# Design review: a minibinder against a winged helix-turn-helix transcription repressor

Target, a winged helix-turn-helix transcription repressor: MSDTKIKDMFFTIPIKWVLDNNFKSGEFRLLLYIFSIADNEGEINKTIGMLASAIQEKESVISKYLKRLSELNYISVTPERTNSYNLYRKIKILKLFEE

Starting binder: GPADEILRLEGLIERLVDPEAVLRLAAVVRRDGRLYAVVEHRIGDQEPLRIGFELPPADLPPEEAFAQAAEVYDRMARILRQ

All structures and binding outcomes here were computed, and none was measured experimentally.

## The paired strand and the helix

With arginine 50 to valine and methionine 76 to phenylalanine, predicted affinity fell far below that of the starting binder, the initial baseline. Val50, on the strand that pairs with the target, kept the backbone hydrogen bond to target Phe11 but lost Met9. In the binder's helix, Phe76 still touched target Phe28 but traded Val18 for Leu32. Neither swap was isolated.

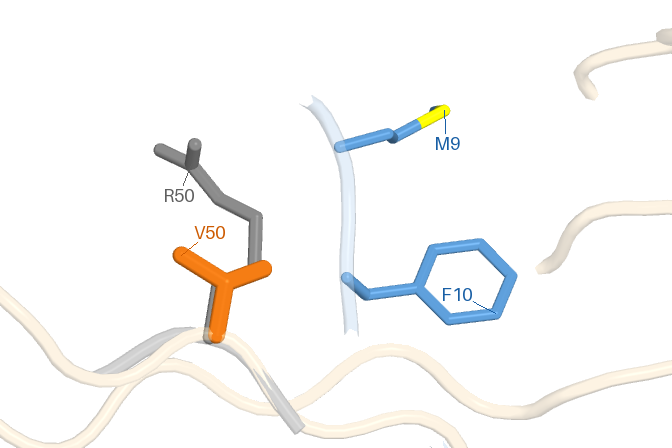
Arginine 50 to valine beside target Met9 and Phe10, with the old side chain gray, the new one orange and target residues blue. These views use one predicted model apiece and draw its polar contacts as dashes; a bond that most other predictions lack is treated as absent in the text.

Predicted binding after glutamine 46 to alanine and phenylalanine 53 to tyrosine deteriorated. The binder's loop lost Gln46's hydrogen bonds to the backbone of target Ser53 and Ala54, which an alanine side chain cannot make. The pose shifted, and the strand's new tyrosine lay against target Ile15 instead of Ile13 and Val18.

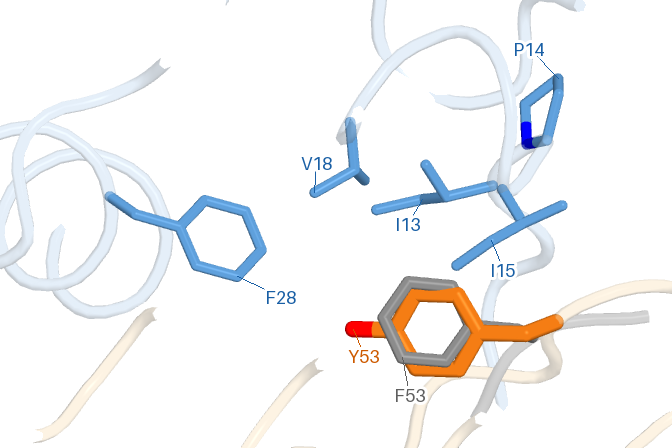
Phenylalanine 53 to tyrosine near target Ile13, Ile15 and Val18.

For isoleucine 51 to tryptophan, predicted binding went down sharply. Binder Ile51 had nestled among target Phe11, Ile13 and Leu32, and the mutant could not be placed reliably. The indole was probably too large for that hydrophobic pocket.

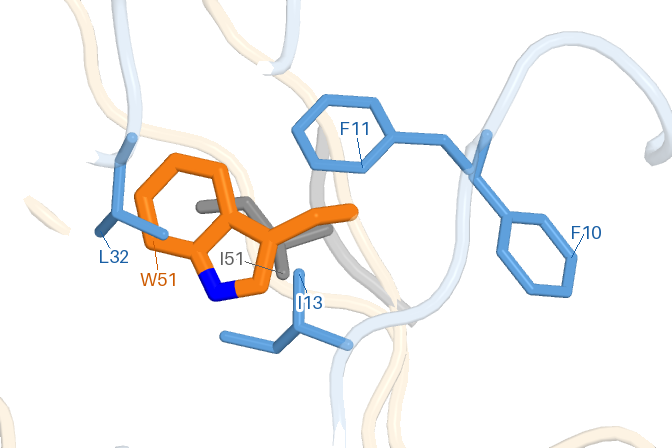
Isoleucine 51 to tryptophan among target Phe11, Ile13 and Leu32.

Introduced together, arginine 31 to proline, leucine 49 to phenylalanine and phenylalanine 53 to leucine severely compromised predicted affinity. The original strand residues had touched target Phe10, Leu32, and Ile13 with Val18, respectively. No dependable pose remained. Proline may have disrupted the binder's sheet, though any of the swaps could have contributed.

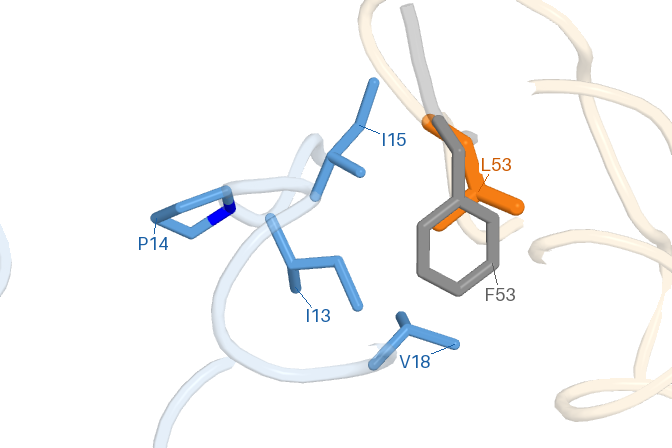
Phenylalanine 53 to leucine near target Ile13 and Val18.

After valine 38 to serine, phenylalanine 53 to methionine and isoleucine 79 to tyrosine, the binder was expected to bind more loosely. Its strand residues Ser38 and Met53 kept the same partners, while Tyr79 in the helix added hydrogen bonds to the backbone of target Val18, Asp20 and Asn21. These contacts did not explain the decline.

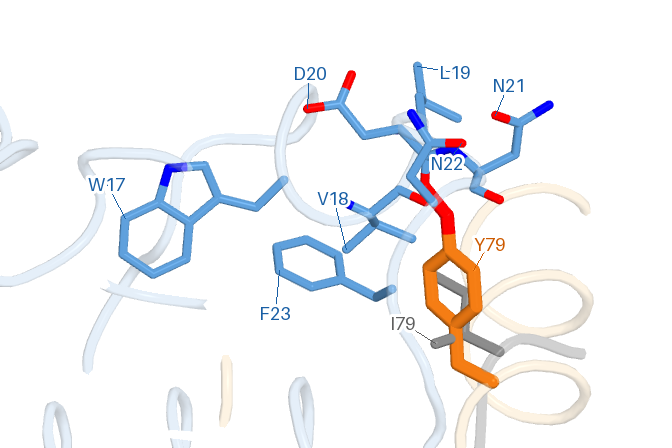
Isoleucine 79 to tyrosine beside target Val18, Asp20, Asn21 and Phe23.

## The sheet, from target Phe10 to Arg29

In this binder, arginine 50 to threonine did not appreciably alter predicted binding, and the baseline stood. Thr50 lost target Met9 but kept Phe10 and the backbone bond to Phe11, suggesting that the long arginine side chain was dispensable.

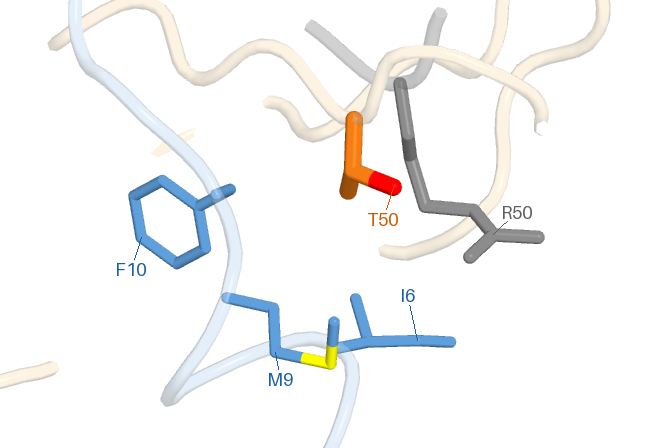
Arginine 50 to threonine near target Ile6, Met9 and Phe10.

With isoleucine 43 to valine, glutamate 54 to aspartate and leucine 55 to tyrosine, computed affinity fell steeply. In the binder's sheet, the shorter Val43 kept target Ile55 but lost Arg29 and Gln56. Binder Asp54 only grazed the target, and loop residue Tyr55 settled against target Ile15. Lost reach at position 43 was a plausible cause, never tested alone.

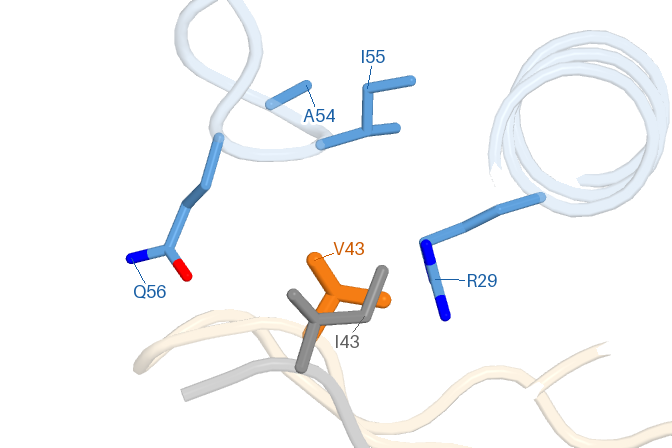
Isoleucine 43 to valine beside target Arg29, Ile55 and Gln56.

Modelled binding after arginine 50 to isoleucine deteriorated. Like threonine, isoleucine lost target Met9 and kept Phe10 and Phe11, so local contacts did not explain the difference. Elsewhere, binder His41 and Arg75 lost their packing against target Arg29 and Leu19, respectively.

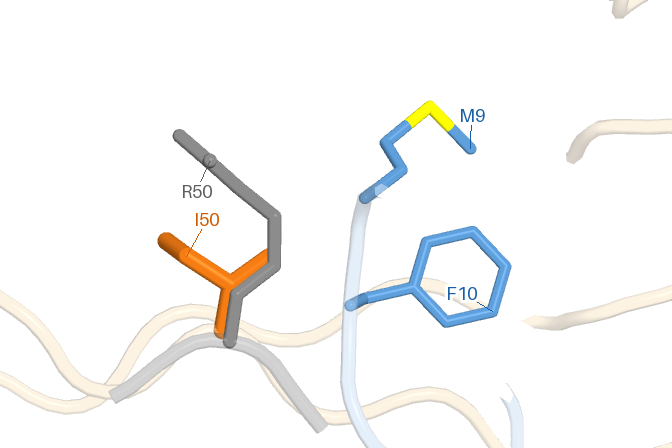
Arginine 50 to isoleucine beside target Met9 and Phe10.

For histidine 41 to glutamate with arginine 50 to valine, predicted binding went down. In the binder's sheet, Glu41 replaced a hydrogen bond to target Arg29 with a salt bridge, while Val50 again lost target Met9. The charge pairing looked sensible, but its effect could not be separated from the valine's.

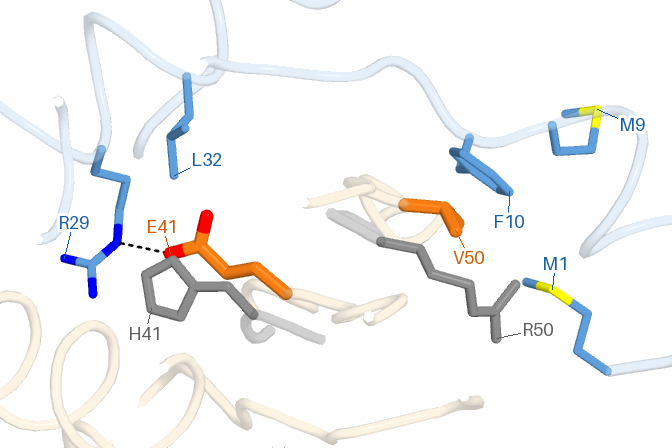
Arginine 50 to valine and histidine 41 to glutamate, with target Met9, Phe10 and Arg29.

## Strand and helix around target Leu32 and Phe28

Introduced together, glycine 44 to aspartate and isoleucine 51 to valine badly compromised computed affinity. Binder Gly44 had brushed target Gln56 from a loop, and Ile51 had occupied the hydrophobic pocket. The mutant had no trustworthy pose, so a strained loop and an underfilled pocket both remained possible explanations.

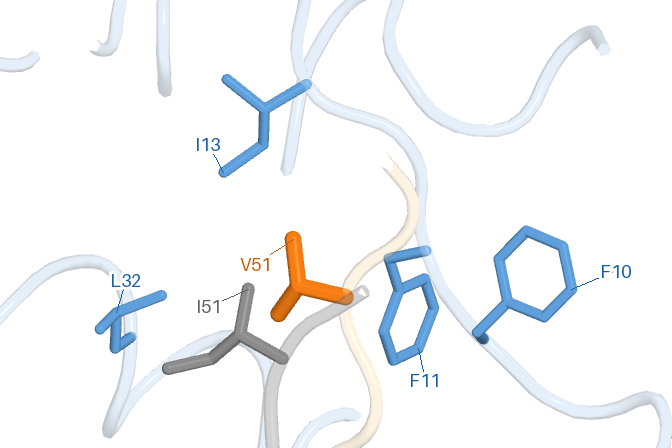
Isoleucine 51 to valine among target Phe11, Ile13 and Leu32.

After leucine 80 to arginine, the binder was expected to bind far more loosely. Leu80, near the end of its helix, had rested on target Phe28 and Arg29, and no reliable complex emerged without it. Putting a positive charge beside target Arg29, in place of a hydrophobic contact, was probably unfavorable.

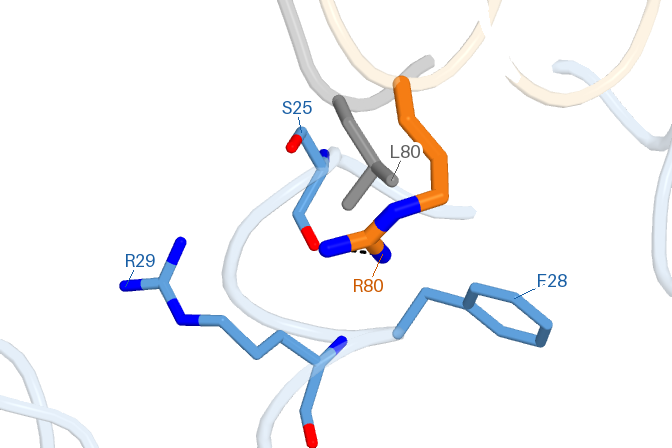
Leucine 80 to arginine near target Ser25, Phe28 and Arg29.

In this binder, leucine 49 to alanine, leucine 80 to phenylalanine and arginine 81 to proline greatly reduced predicted binding. The leucines had covered target Leu32, Phe28 and Arg29, while binder Arg81 only skimmed target Ser25. The mutant's placement was uncertain. Altered packing or a proline-distorted helix end could have been responsible.

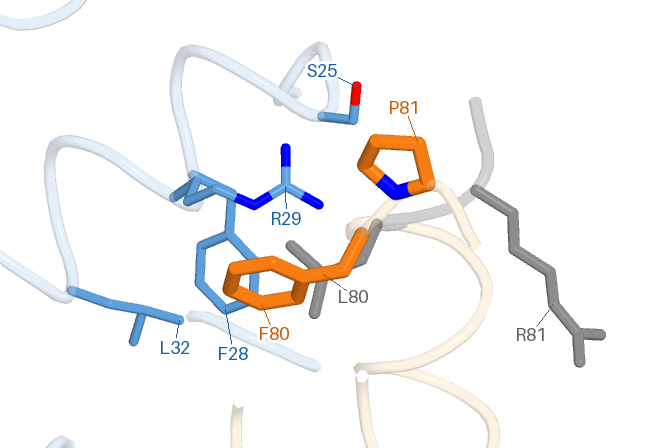
Leucine 80 to phenylalanine and arginine 81 to proline, laid onto the earlier pose near target Ser25, Phe28 and Arg29.

With isoleucine 6 to glutamate, arginine 50 to threonine and isoleucine 51 to valine, predicted affinity rose, and this mutant became the baseline. The pose shifted: binder Thr50 made a backbone hydrogen bond to target Ser36 instead of Phe11, and Val51 kept only target Ile13. Binder loop position 6, previously without a steady partner, now put a like charge near target Asp3. These contacts did not readily explain the gain, but Val51 was evidently tolerated in this combination.

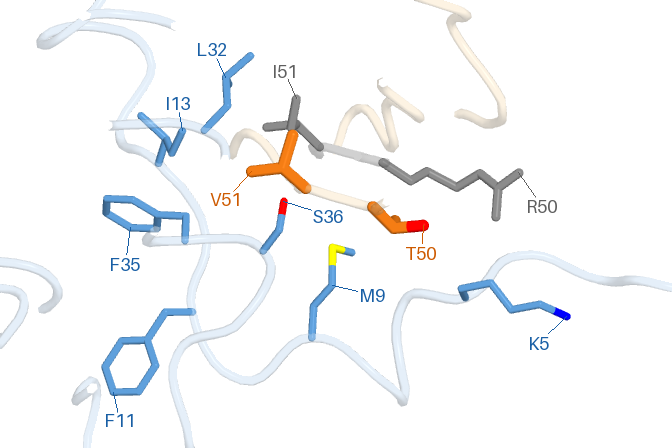
Isoleucine 51 to valine and arginine 50 to threonine, with target Phe11, Ile13, Leu32 and Ser36.

Predicted binding after isoleucine 13 to glutamate and leucine 49 to isoleucine improved, and both swaps joined the baseline. Binder loop position 13 had no steady contact before or after. On the strand, Ile49 kept target Tyr33 and Ser36 and added Phe11 and Leu32, perhaps a better fit for its branched shape. The pose shifted again, bringing binder Val29 and Arg31 onto target Phe10 and binder Arg34 into a salt bridge with target Glu99. Neither swap could take sole credit.

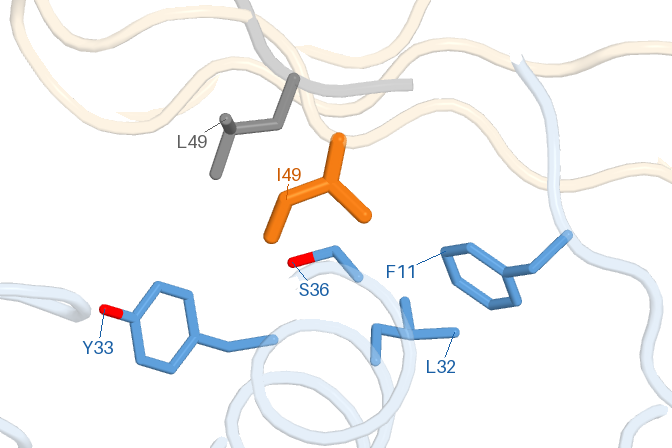
Leucine 49 to isoleucine among target Phe11, Leu32, Tyr33 and Ser36.

## The rim of the interface

For glutamate 6 to valine with glutamate 71 to arginine, predicted binding went down. Binder position 6 lost its faint touch on target Thr4 and Ile6, and Arg71 in the helix scarcely reached target Leu19. The cost may have been indirect, since binder Val29 left target Phe10 and the salt bridge to target Glu99 disappeared.

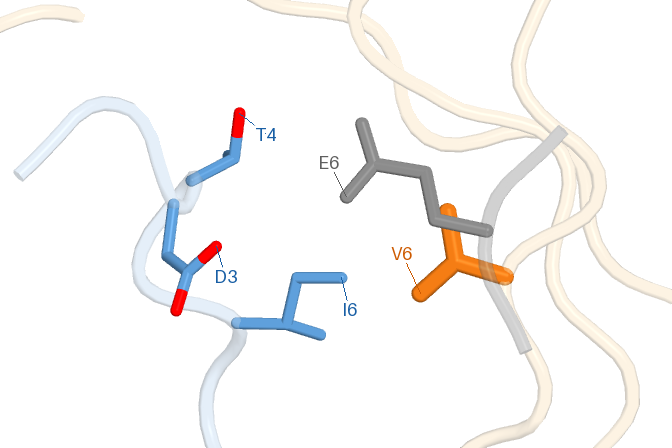
Glutamate 6 to valine near target Asp3, Thr4 and Ile6.

Introduced alone, glutamate 20 to histidine improved computed affinity and was carried into the baseline. Glutamate had hardly reached target Gln56 from this loop, whereas histidine lay against it. The ring probably offered the glutamine a better packing surface.

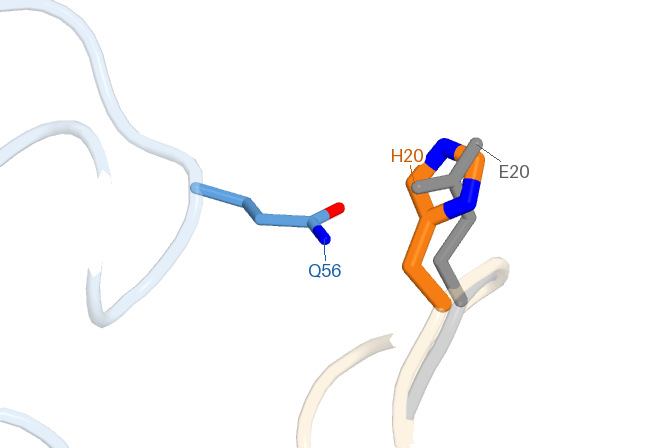
Glutamate 20 to histidine beside target Gln56.

After aspartate 18 to glutamate and isoleucine 79 to alanine, the binder was expected to bind more loosely. Its strand residue Glu18 turned a marginal contact with target Arg29 into a salt bridge and hydrogen-bonded to Ser25. However, binder Ala79 lost target Val18, and binder His41 and Leu80 lost their hydrogen bonds to target Arg29. The losses apparently outweighed the new polar contacts.

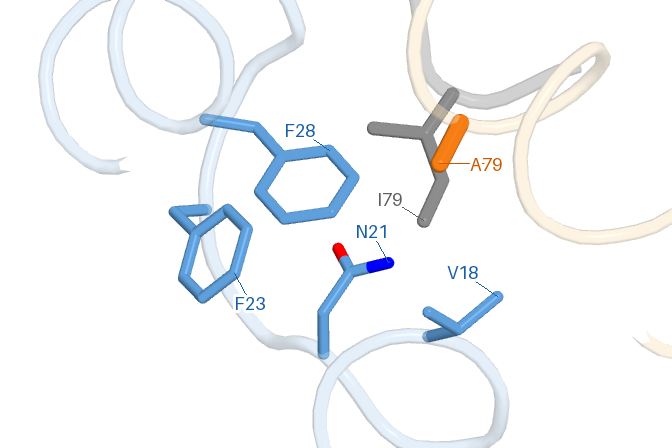
Isoleucine 79 to alanine near target Val18 and Phe28.

## The whole interface

The best design overall: GPADEELRLEGLEERLVDPHAVLRLAAVVRRDGRLYAVVEHRIGDQEPITVGFELPPADLPPEEAFAQAAEVYDRMARILRQ

It carried Glu6, Glu13, His20, Ile49, Thr50 and Val51, and was predicted to bind far better than the start, with a confidently modelled interface.

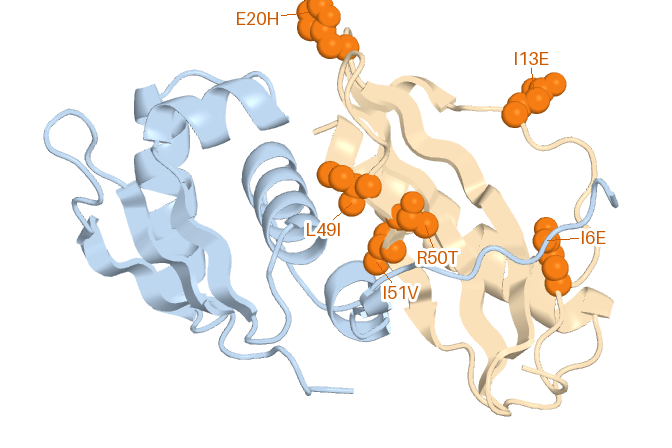
The final complex, with the target pale blue, the binder pale orange and side chains that differ from the start as orange spheres.

The predictions favored a binder strand whose positions 50 and 52 paired with the backbone of target Phe11 and Ile13. Along it, they favored compact, branched Ile49, Thr50 and Val51 in combination, with Phe53 against target Ile13 and Val18. Binder Val29, Arg31, Tyr36 and Val38 covered target Phe10, while hydrophobic Met76, Ile79 and Leu80 in the helix covered target Phe28. Binder His41 and Ile43 held target Arg29, and His20 against target Gln56 was the only gain traced to a single swap.

The predictions disfavored tryptophan at binder position 51, isoleucine at 50 and arginine at 80. Less certainly, because other swaps came along, they disfavored proline in a strand or helix, replacing Phe53, and shortening positions 43, 46 or 79. Neither mutant that added a salt bridge to target Arg29 improved predicted binding.